Scientist: A loop proline with nanobody side chains gathered around it marks this site on a SnoaL-like domain-containing protein from Streptomyces.

The target sequence is: MTPNGFPDLPVRVRTYLDAHTRHDVPTAADCFAPAVVVVDDGRAHRGRDAVRAWLDRTSTEYTYTTTPLTAVPHDDRHWTVTQRLEGDFPGGTVDLAHAFTLDDDGRITELTITPCM

The starting nanobody is: EVQLVESGGRLVRTGGSLRLSCAASGFTSSIKQMGWFRQAPGKEREVVAAILLRFPVTWHADSVKGRFTISRDNAKNTVYLQMNSLKPEDTAVYYCAALRKPTKDLGRMEYWGQGTQVTVSS

Predicted structure:
Amino acid sequence: MTPNGFPDLPVRVRTYLDAHTRHDVPTAADCFAPAVVVVDDGRAHRGRDAVRAWLDRTSTEYTYTTTPLTAVPHDDRHWTVTQRLEGDFPGGTVDLAHAFTLDDDGRITELTITPCM
Amino acid sequence: EVQLVESGGRLVRTGGSLRLSCAASGFTSSIKQMGWFRQAPGKEREVVAAILLRFPVTWHADSVKGRFTISRDNAKNTVYLQMNSLKPEDTAVYYCAALRKPTKDLGRMEYWGQGTQVTVSS
């Protein structure tokens, strides 16, 4: 991930977004708590193994670039990062909201990804 | 192999509505993009709408924008084309198409259905 002036992002959120952009699945997976839940397109992936499989699939399914648009802290443990995906798919562009929840150790316990209308 | 079967085409009056369905079967887990195409008599086949099955991002041709809507039901491996405010110019054979690797080159598709006839009378 190539952040454009979001210096206040929690370390593991920044690390995750950067690693995911690089298709560095091991680094991205290490940002999650063991009991993490990822909800992507309304489908839940629960726990370390399921989220790792999800990362493997999404890192290879589509060709796109990401540009972070906004990063909004709701509190110390809840952040929403909106990313613009541009790529080789119908319409060519989609904005995705990434809602992160962190634990006391700064690990990601929840990630929900939804399209912005 | 992936097989696509369209249904729902029929005769309808100007201003009417139709819903087309395209059911996919076979090795459908690899399909990431689907679309609707049409070919009117004496015309080249043209793309009408396309959908990325994940993050359902849709695209519609300008000639149908606001009147036609592509949608999906991934549990049924089915896409739909809701056609409202139909015009005689919409008369065509409508084809469903599918693709494993998404592309914004919307004419490039791997799998095609046999087509369903839509006729819009004056």
């Amino acid at each position: 991930m190539t952040p454009n002036g979001f210096p206040d992002l929690p370390v593991r959120v920044r690390t995750y977004l950067d690693a995911h952009t690089r298709h560095d699945v091991p680094t991205a997976a290490d940002c999650f708590a063991p009991a993490v839940v990822v909800v992507d397109d309304g489908r839940a992936h629960r726990g370390r193994d399921a989220v790792r499989a999800w990362l493997d699939r999404t890192s290879t399914e589509y060709t796109y670039t990401t540009t972070p648009l906004t990063a909004v802290p709701h509190d110390d443990r809840h952040w929403t990062v909106t990313q613009r995906l541009e790529g080789d798919f119908p319409g060519g562009t989609v904005d995705l909201a990434h809602a992160f929840t962190l634990d006391d150790d700064g690990r990601i316990t929840e990630l929900t990804i939804t399209p912005c209308m | 192999e992936v097989q696509l079967v369209e249904s729902g085409g029929r005769l309808v009056r100007t201003g009417g509505s139709l819903r087309l369905s395209c059911a996919a079967s076979g090795f459908t887990s690899s399909i990431k993009q689907m679309g609707w195409f049409r070919q009117a008599p004496g015309k080249e086949r043209e793309v009408v709408a396309a959908i990325l099955l994940r993050f359902p991002v849709t695209w519609h041709a300008d000639s149908v924008k606001g009147r036609f809507t592509i949608s999906r039901d991934n549990a049924k491996n089915t896409v739909y084309l809701q056609m409202n405010s139909l015009k005689p110019e919409d008369t065509a054979v409508y084809y469903c198409a599918a693709l494993r690797k998404p592309t914004k080159d919307l004419g490039r598709m791997e799998y095609w259905g046999q087509g369903t006839q839509v006729t819009v009378s004056s």

Colleague: That proline is target Pro90. Numbering runs sequentially along each chain, with no antibody scheme. All structures and binding effects here are computed predictions, not measurements.

Scientist: Each variant modifies the best design so far. Binder Gln33, in CDR1, rests against target Pro90. What does Gln33Glu do?

Colleague: It is predicted to diminish binding. Glutamate still meets Pro90, and nearby binder residues gain contacts, but a charge is probably costly against that nonpolar ring.

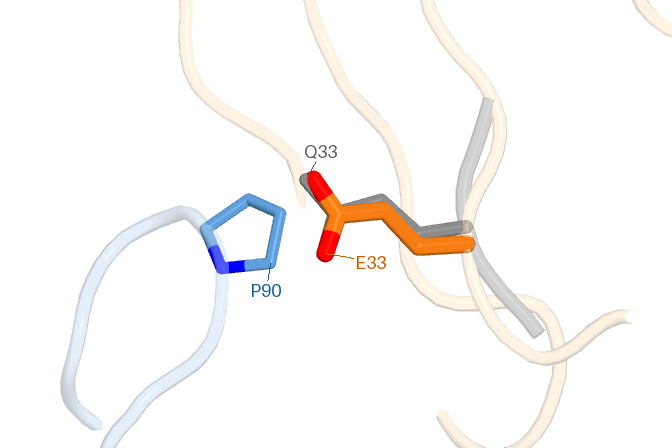
Gln33Glu beside target Pro90, with the old side chain gray, the new one orange and target residues blue. In every panel, a dashed line is a polar contact in that particular model; the description keeps to bonds found in a majority of the models.

Scientist: Binder Trp59, in CDR2, also lies against target Pro90. What about Trp59Tyr?

Colleague: The modelled interaction gets weaker. Tyrosine only grazes target Pro90 and Gly91, suggesting that the larger ring covers this loop better.

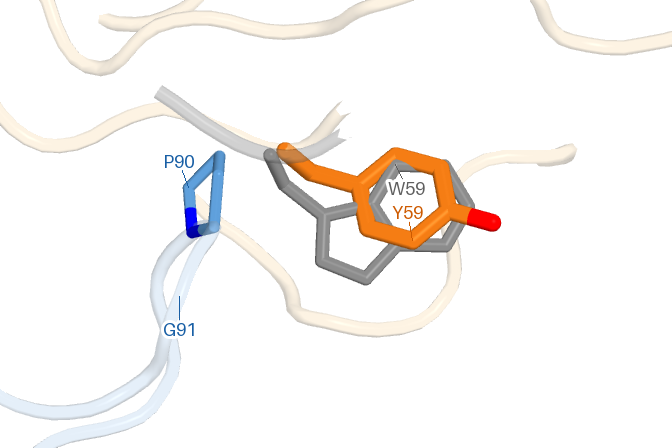
Trp59Tyr with target Pro90 and Gly91.

Scientist: And Leu53Phe, where the leucine just brushes target Asp41?

Colleague: Predicted binding is about the same, so leucine stays. Phenylalanine also just brushes Asp41, and the contacts gained and lost elsewhere may cancel out.

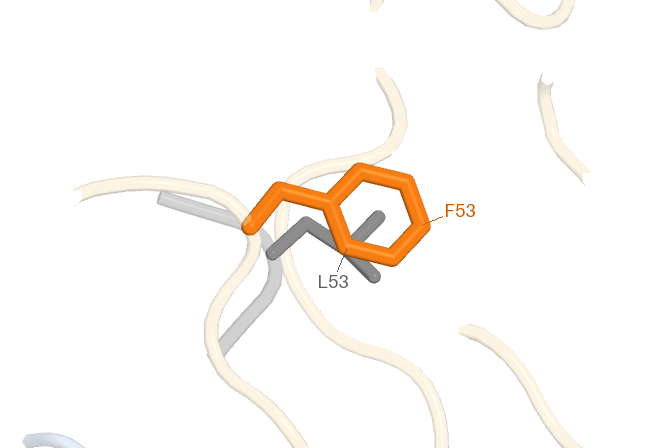
Leu53Phe, with no target residue close enough to draw.

Scientist: Binder Lys32 lies against target Glu61 and forms a salt bridge with it. How does Lys32Ile fare?

Colleague: It is strongly disfavored by the calculation, and no reliable pose emerges. Isoleucine probably lacks the reach and charge that suit this acidic spot.

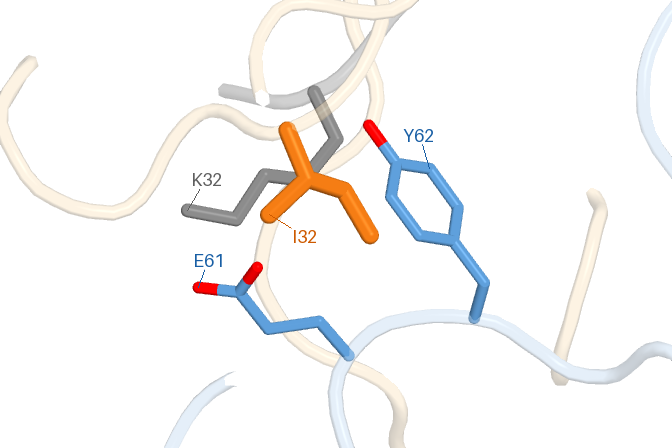
Lys32Ile with target Glu61 and Tyr62.

Scientist: What about Val57Asp, at a valine that touches target Val94?

Colleague: It is predicted to bind far worse, and its placement is uncertain. Burying a carboxylate in a hydrophobic contact would likely strip away its water without compensation.

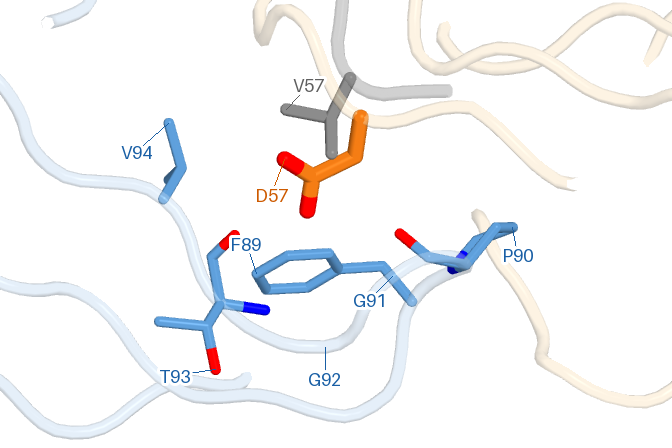
Val57Asp with target residues Phe89 through Val94.

Scientist: Binder Phe55 sits against target Leu96. What happens with Phe55Tyr?

Colleague: It is predicted to boost binding and is carried forward. Tyrosine keeps Leu96, reaches target Pro115 and makes a backbone hydrogen bond with target Asp41, which binder Arg54 now also touches. A ring with a polar tip seems to suit this border between nonpolar and acidic residues.

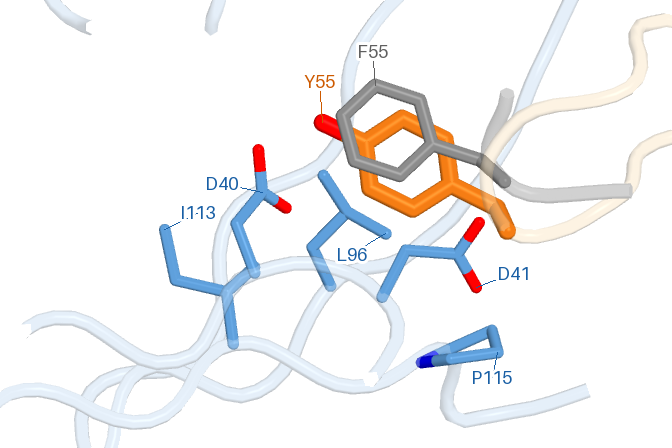
Phe55Tyr with target Asp40, Asp41, Leu96, Ile113 and Pro115.

Scientist: Tyr55Arg/Lys104Pro replaces that tyrosine and a CDR3 lysine, which touches target Asp88 and shares a backbone hydrogen bond with it. What is the result?

Colleague: The pair is far inferior by the score, with no dependable pose. Losing the aromatic ring could be responsible, as could proline's constrained backbone and missing amide hydrogen. This variant cannot separate them.

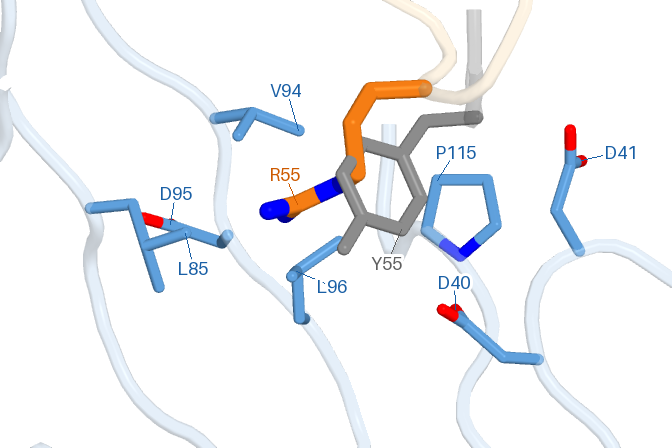
Tyr55Arg, laid onto the earlier pose, with target residues including Asp40, Asp41, Leu96 and Pro115.

Scientist: Binder Arg54 forms salt bridges with target Asp40 and Glu61 and touches Asp41, Thr58 and Tyr62, while binder Leu106 meets target Pro90. What about Arg54Lys/Leu106Tyr?

Colleague: The calculation favors it, and both replacements join the best design so far. Lys54 keeps the Asp40 bridge and Asp41 contact, and Tyr106 rests on Pro90. Binder Tyr55 gains a hydrogen bond to Asp40 and packing against Asp41. Lysine may let its neighbor settle, or the new ring may cover proline better, but neither can be credited alone.

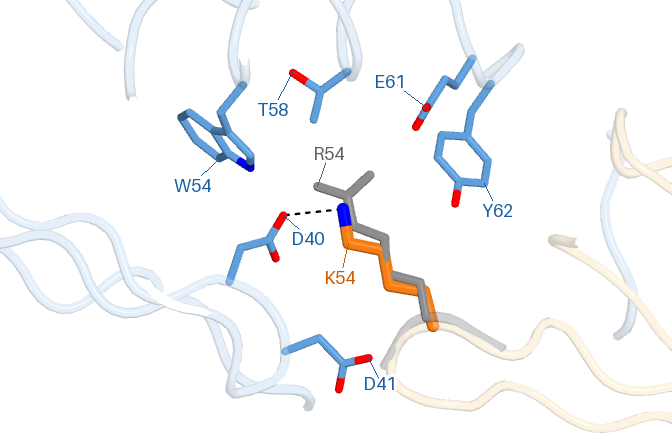
Arg54Lys with target Asp40, Asp41, Trp54, Thr58, Glu61 and Tyr62.

Scientist: Binder Thr103 hydrogen-bonds to target Asp88, both backbone to backbone and through its side chain. What does Thr103Glu do?

Colleague: It is predicted to bind worse. Of those bonds only the backbone one survives, although binder Lys54 gains a bridge to target Glu61. Trading a hydroxyl donor for a negative charge beside aspartate is the likely cost.

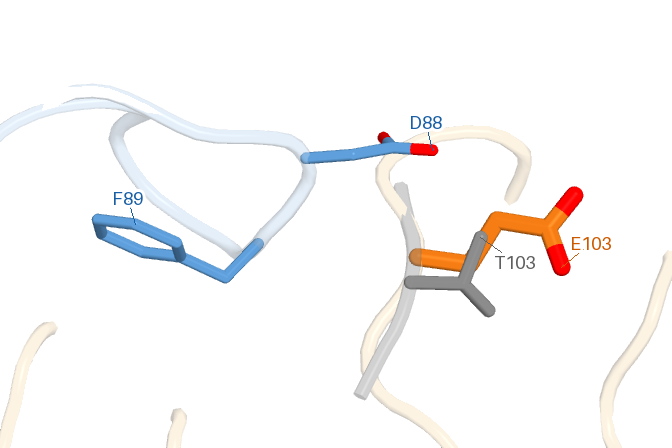
Thr103Glu with target Asp88 and Phe89.

Scientist: Binder Tyr55 now hydrogen-bonds with target Asp40 and Asp41 and lies against Leu96 and Pro115. How does Tyr55Asn compare?

Colleague: The modelled interaction gets much weaker, and the binder cannot be placed reliably. Asparagine can form hydrogen bonds but is probably too short and polar to span this patch.

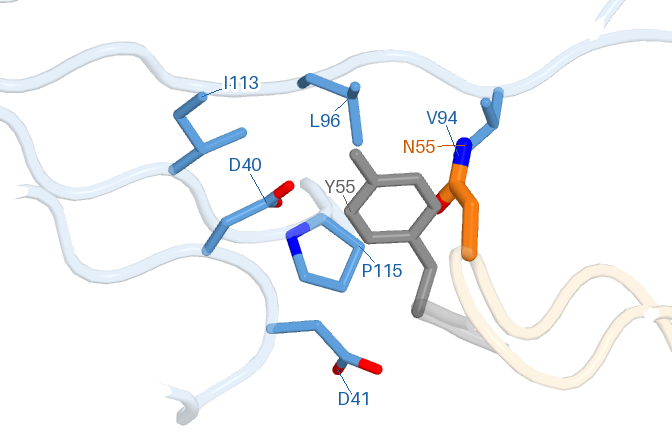
Tyr55Asn, laid onto the earlier pose, with target residues including Asp40, Asp41, Leu96 and Pro115.

Scientist: And Leu53Tyr, at the leucine that skims target Asp41?

Colleague: It is inferior by the score. Tyrosine finds no stable partner, and binder Leu52 loses contact with target Tyr62. Since phenylalanine is tolerated, the added hydroxyl may unsettle the loop.

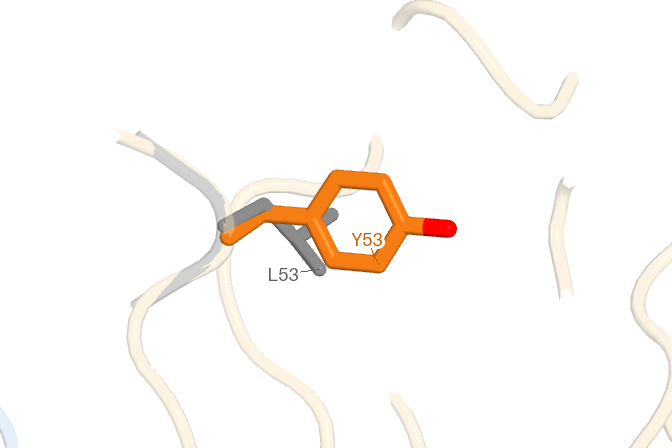
Leu53Tyr, with no target residue near enough to show.

Scientist: What about Tyr55Arg alone, replacing the ring between target Asp40 and Leu96?

Colleague: It is predicted to diminish binding sharply, even without Lys104Pro, and gives no trustworthy pose. A positive charge near the aspartates apparently cannot substitute for the ring's packing.

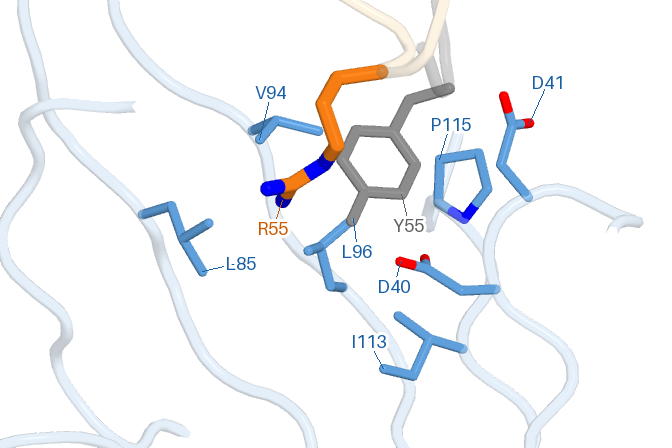
Tyr55Arg, laid onto the earlier pose, with target residues including Asp40, Asp41, Leu96 and Ile113.

Scientist: Binder Lys101 has only glancing contact with target Thr60, Glu61 and Thr63. What does Lys101Thr change?

Colleague: The modelled interaction is essentially unchanged, so lysine remains. Threonine makes no lasting target contact, suggesting that those light touches contribute little.

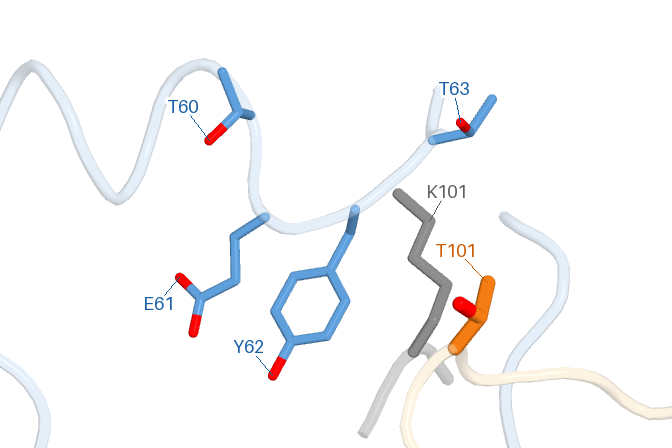
Lys101Thr with target Thr60, Glu61, Tyr62 and Thr63.

Scientist: And Lys101Asp, at that same lysine near target Glu61?

Colleague: The calculation strongly disfavors it and leaves the pose unresolved. Since threonine is tolerated, losing the positive charge is an unlikely cause. Repulsion between aspartate and Glu61 fits better.

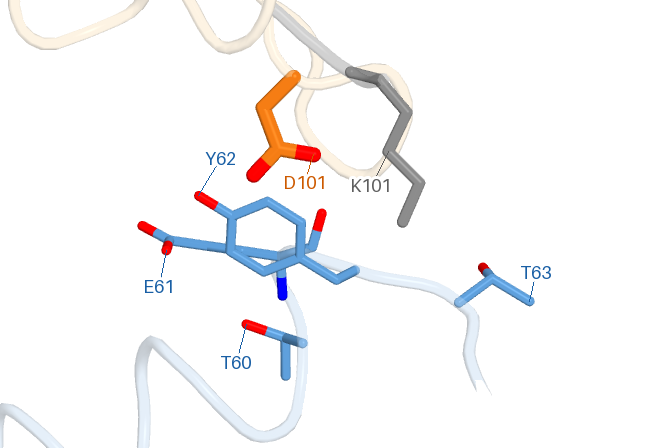
Lys101Asp, laid onto the earlier pose, with target residues Thr60 through Thr63.

Scientist: How does Tyr55Lys fare, given the tyrosine's contacts with target Asp40, Asp41, Leu96 and Pro115?

Colleague: It is predicted to bind much worse. The pose shifts, putting Lys55 against target Tyr62 and Tyr64, and binder Lys54 loses its bridge to Asp40. The ring probably helps hold CDR2 in position.

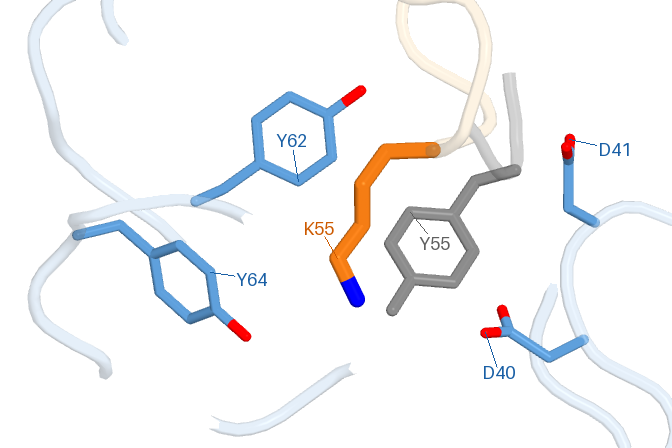
Tyr55Lys, with the old binder laid onto the new pose, beside target Asp40, Asp41, Tyr62 and Tyr64.

Scientist: Binder Ala50 touches target Pro90. What happens with Ala50Tyr?

Colleague: The modelled interaction becomes far weaker, and no convincing arrangement appears. With other side chains already surrounding Pro90, there is probably no room here for a ring.

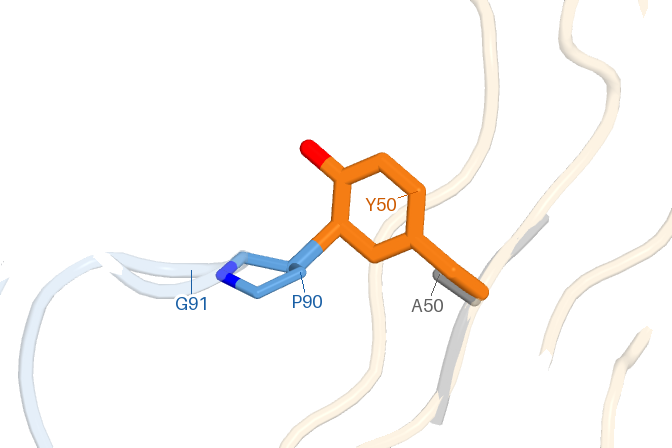
Ala50Tyr with target Pro90 and Gly91.

Scientist: What about Gly107Asn, at a CDR3 glycine with no consistent target contact?

Colleague: It is about level by the score, and glycine is kept. Asparagine does not engage the target either, which may explain the indifference.

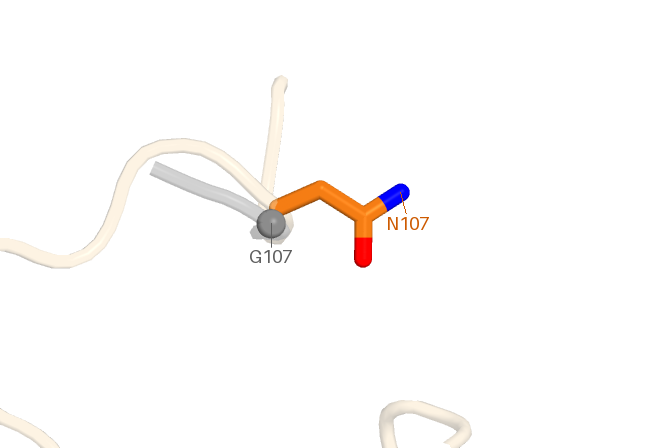
Gly107Asn, with no target residue within drawing range.

Scientist: And Tyr55Leu, where the tyrosine links target Leu96 and Pro115 with the two aspartates?

Colleague: It is predicted to diminish binding greatly. Leucine meets target Tyr62 and Leu85 in a shifted pose, and binder Lys54 again loses target Asp40. Hydrophobicity alone seems insufficient without the ring's shape and reach.

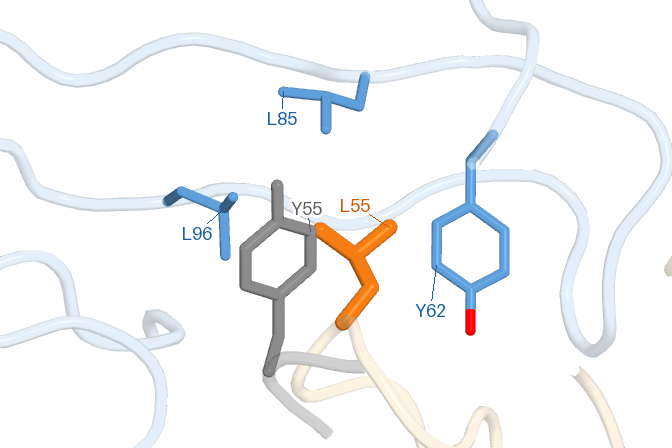
Tyr55Leu, with the old binder laid onto the new pose, beside target Tyr62, Leu85 and Leu96.

Scientist: Binder Pro56 has no steady partner on the target. What does Pro56Gly do?

Colleague: It is predicted to bind better and is kept. Glycine has no steady partner either, but neighboring Tyr55 now reaches target Ile113. A freer backbone may let that ring seat more fully.

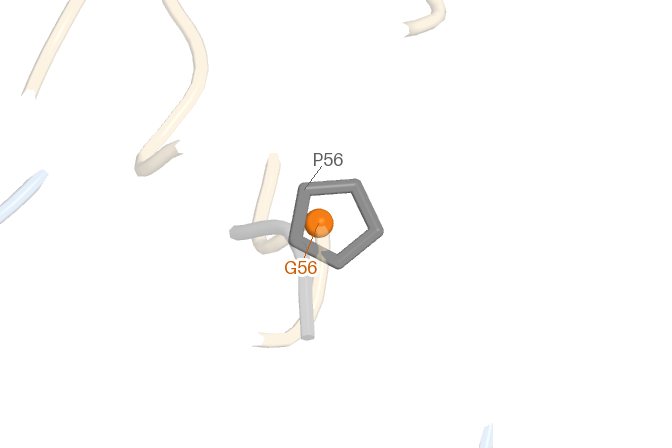
Pro56Gly, with no target residue close enough to appear.

Scientist: Which design is best overall?

Colleague: The one carrying Arg54Lys/Phe55Tyr/Pro56Gly/Leu106Tyr. It is predicted to bind far better than the starting nanobody, and its interface is modelled with confidence.

Its sequence is: EVQLVESGGRLVRTGGSLRLSCAASGFTSSIKQMGWFRQAPGKEREVVAAILLKYGVTWHADSVKGRFTISRDNAKNTVYLQMNSLKPEDTAVYYCAALRKPTKDYGRMEYWGQGTQVTVSS

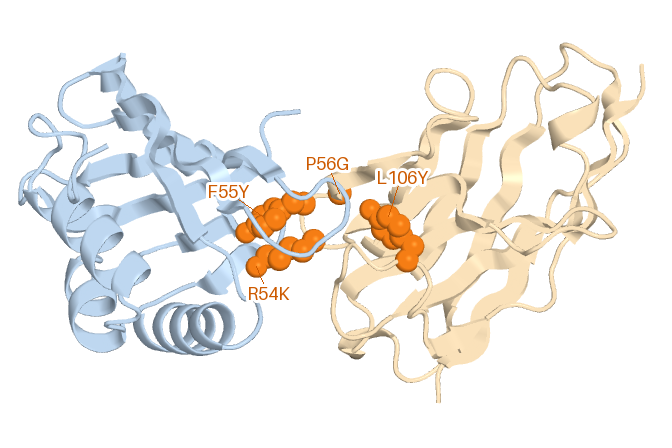
The whole final complex, with the target pale blue, the binder pale orange and side chains that differ from the start as orange spheres.

Scientist: So what does this target want from a binder?

Colleague: The predictions favor an aromatic ring at binder position 55, preferably tyrosine, which hydrogen-bonds with target Asp40 and Asp41 while covering Leu96, Ile113 and Pro115. Glycine is preferred to proline beside it at 56. Positive side chains complement the aspartates, with binder Lys54 pairing with target Asp40 and binder framework Arg72 with target Asp41.

Around target Pro90, they favor an uncharged enclosure of binder Gln33, small Ala50, Leu52, broad Trp59 and Tyr106, though Tyr106 and Lys54 are supported only as a pair. Nonpolar binder Val57 meets target Phe89 and Val94, binder Lys32 and Pro102 lie against target Tyr62, and binder Thr103 and Lys104 hydrogen-bond with target Asp88.

The predictions argue against acidic side chains at binder positions 33, 57, 101 and 103, isoleucine at 32, tyrosine at 50, 53 or 59, and losing the aromatic ring at 55.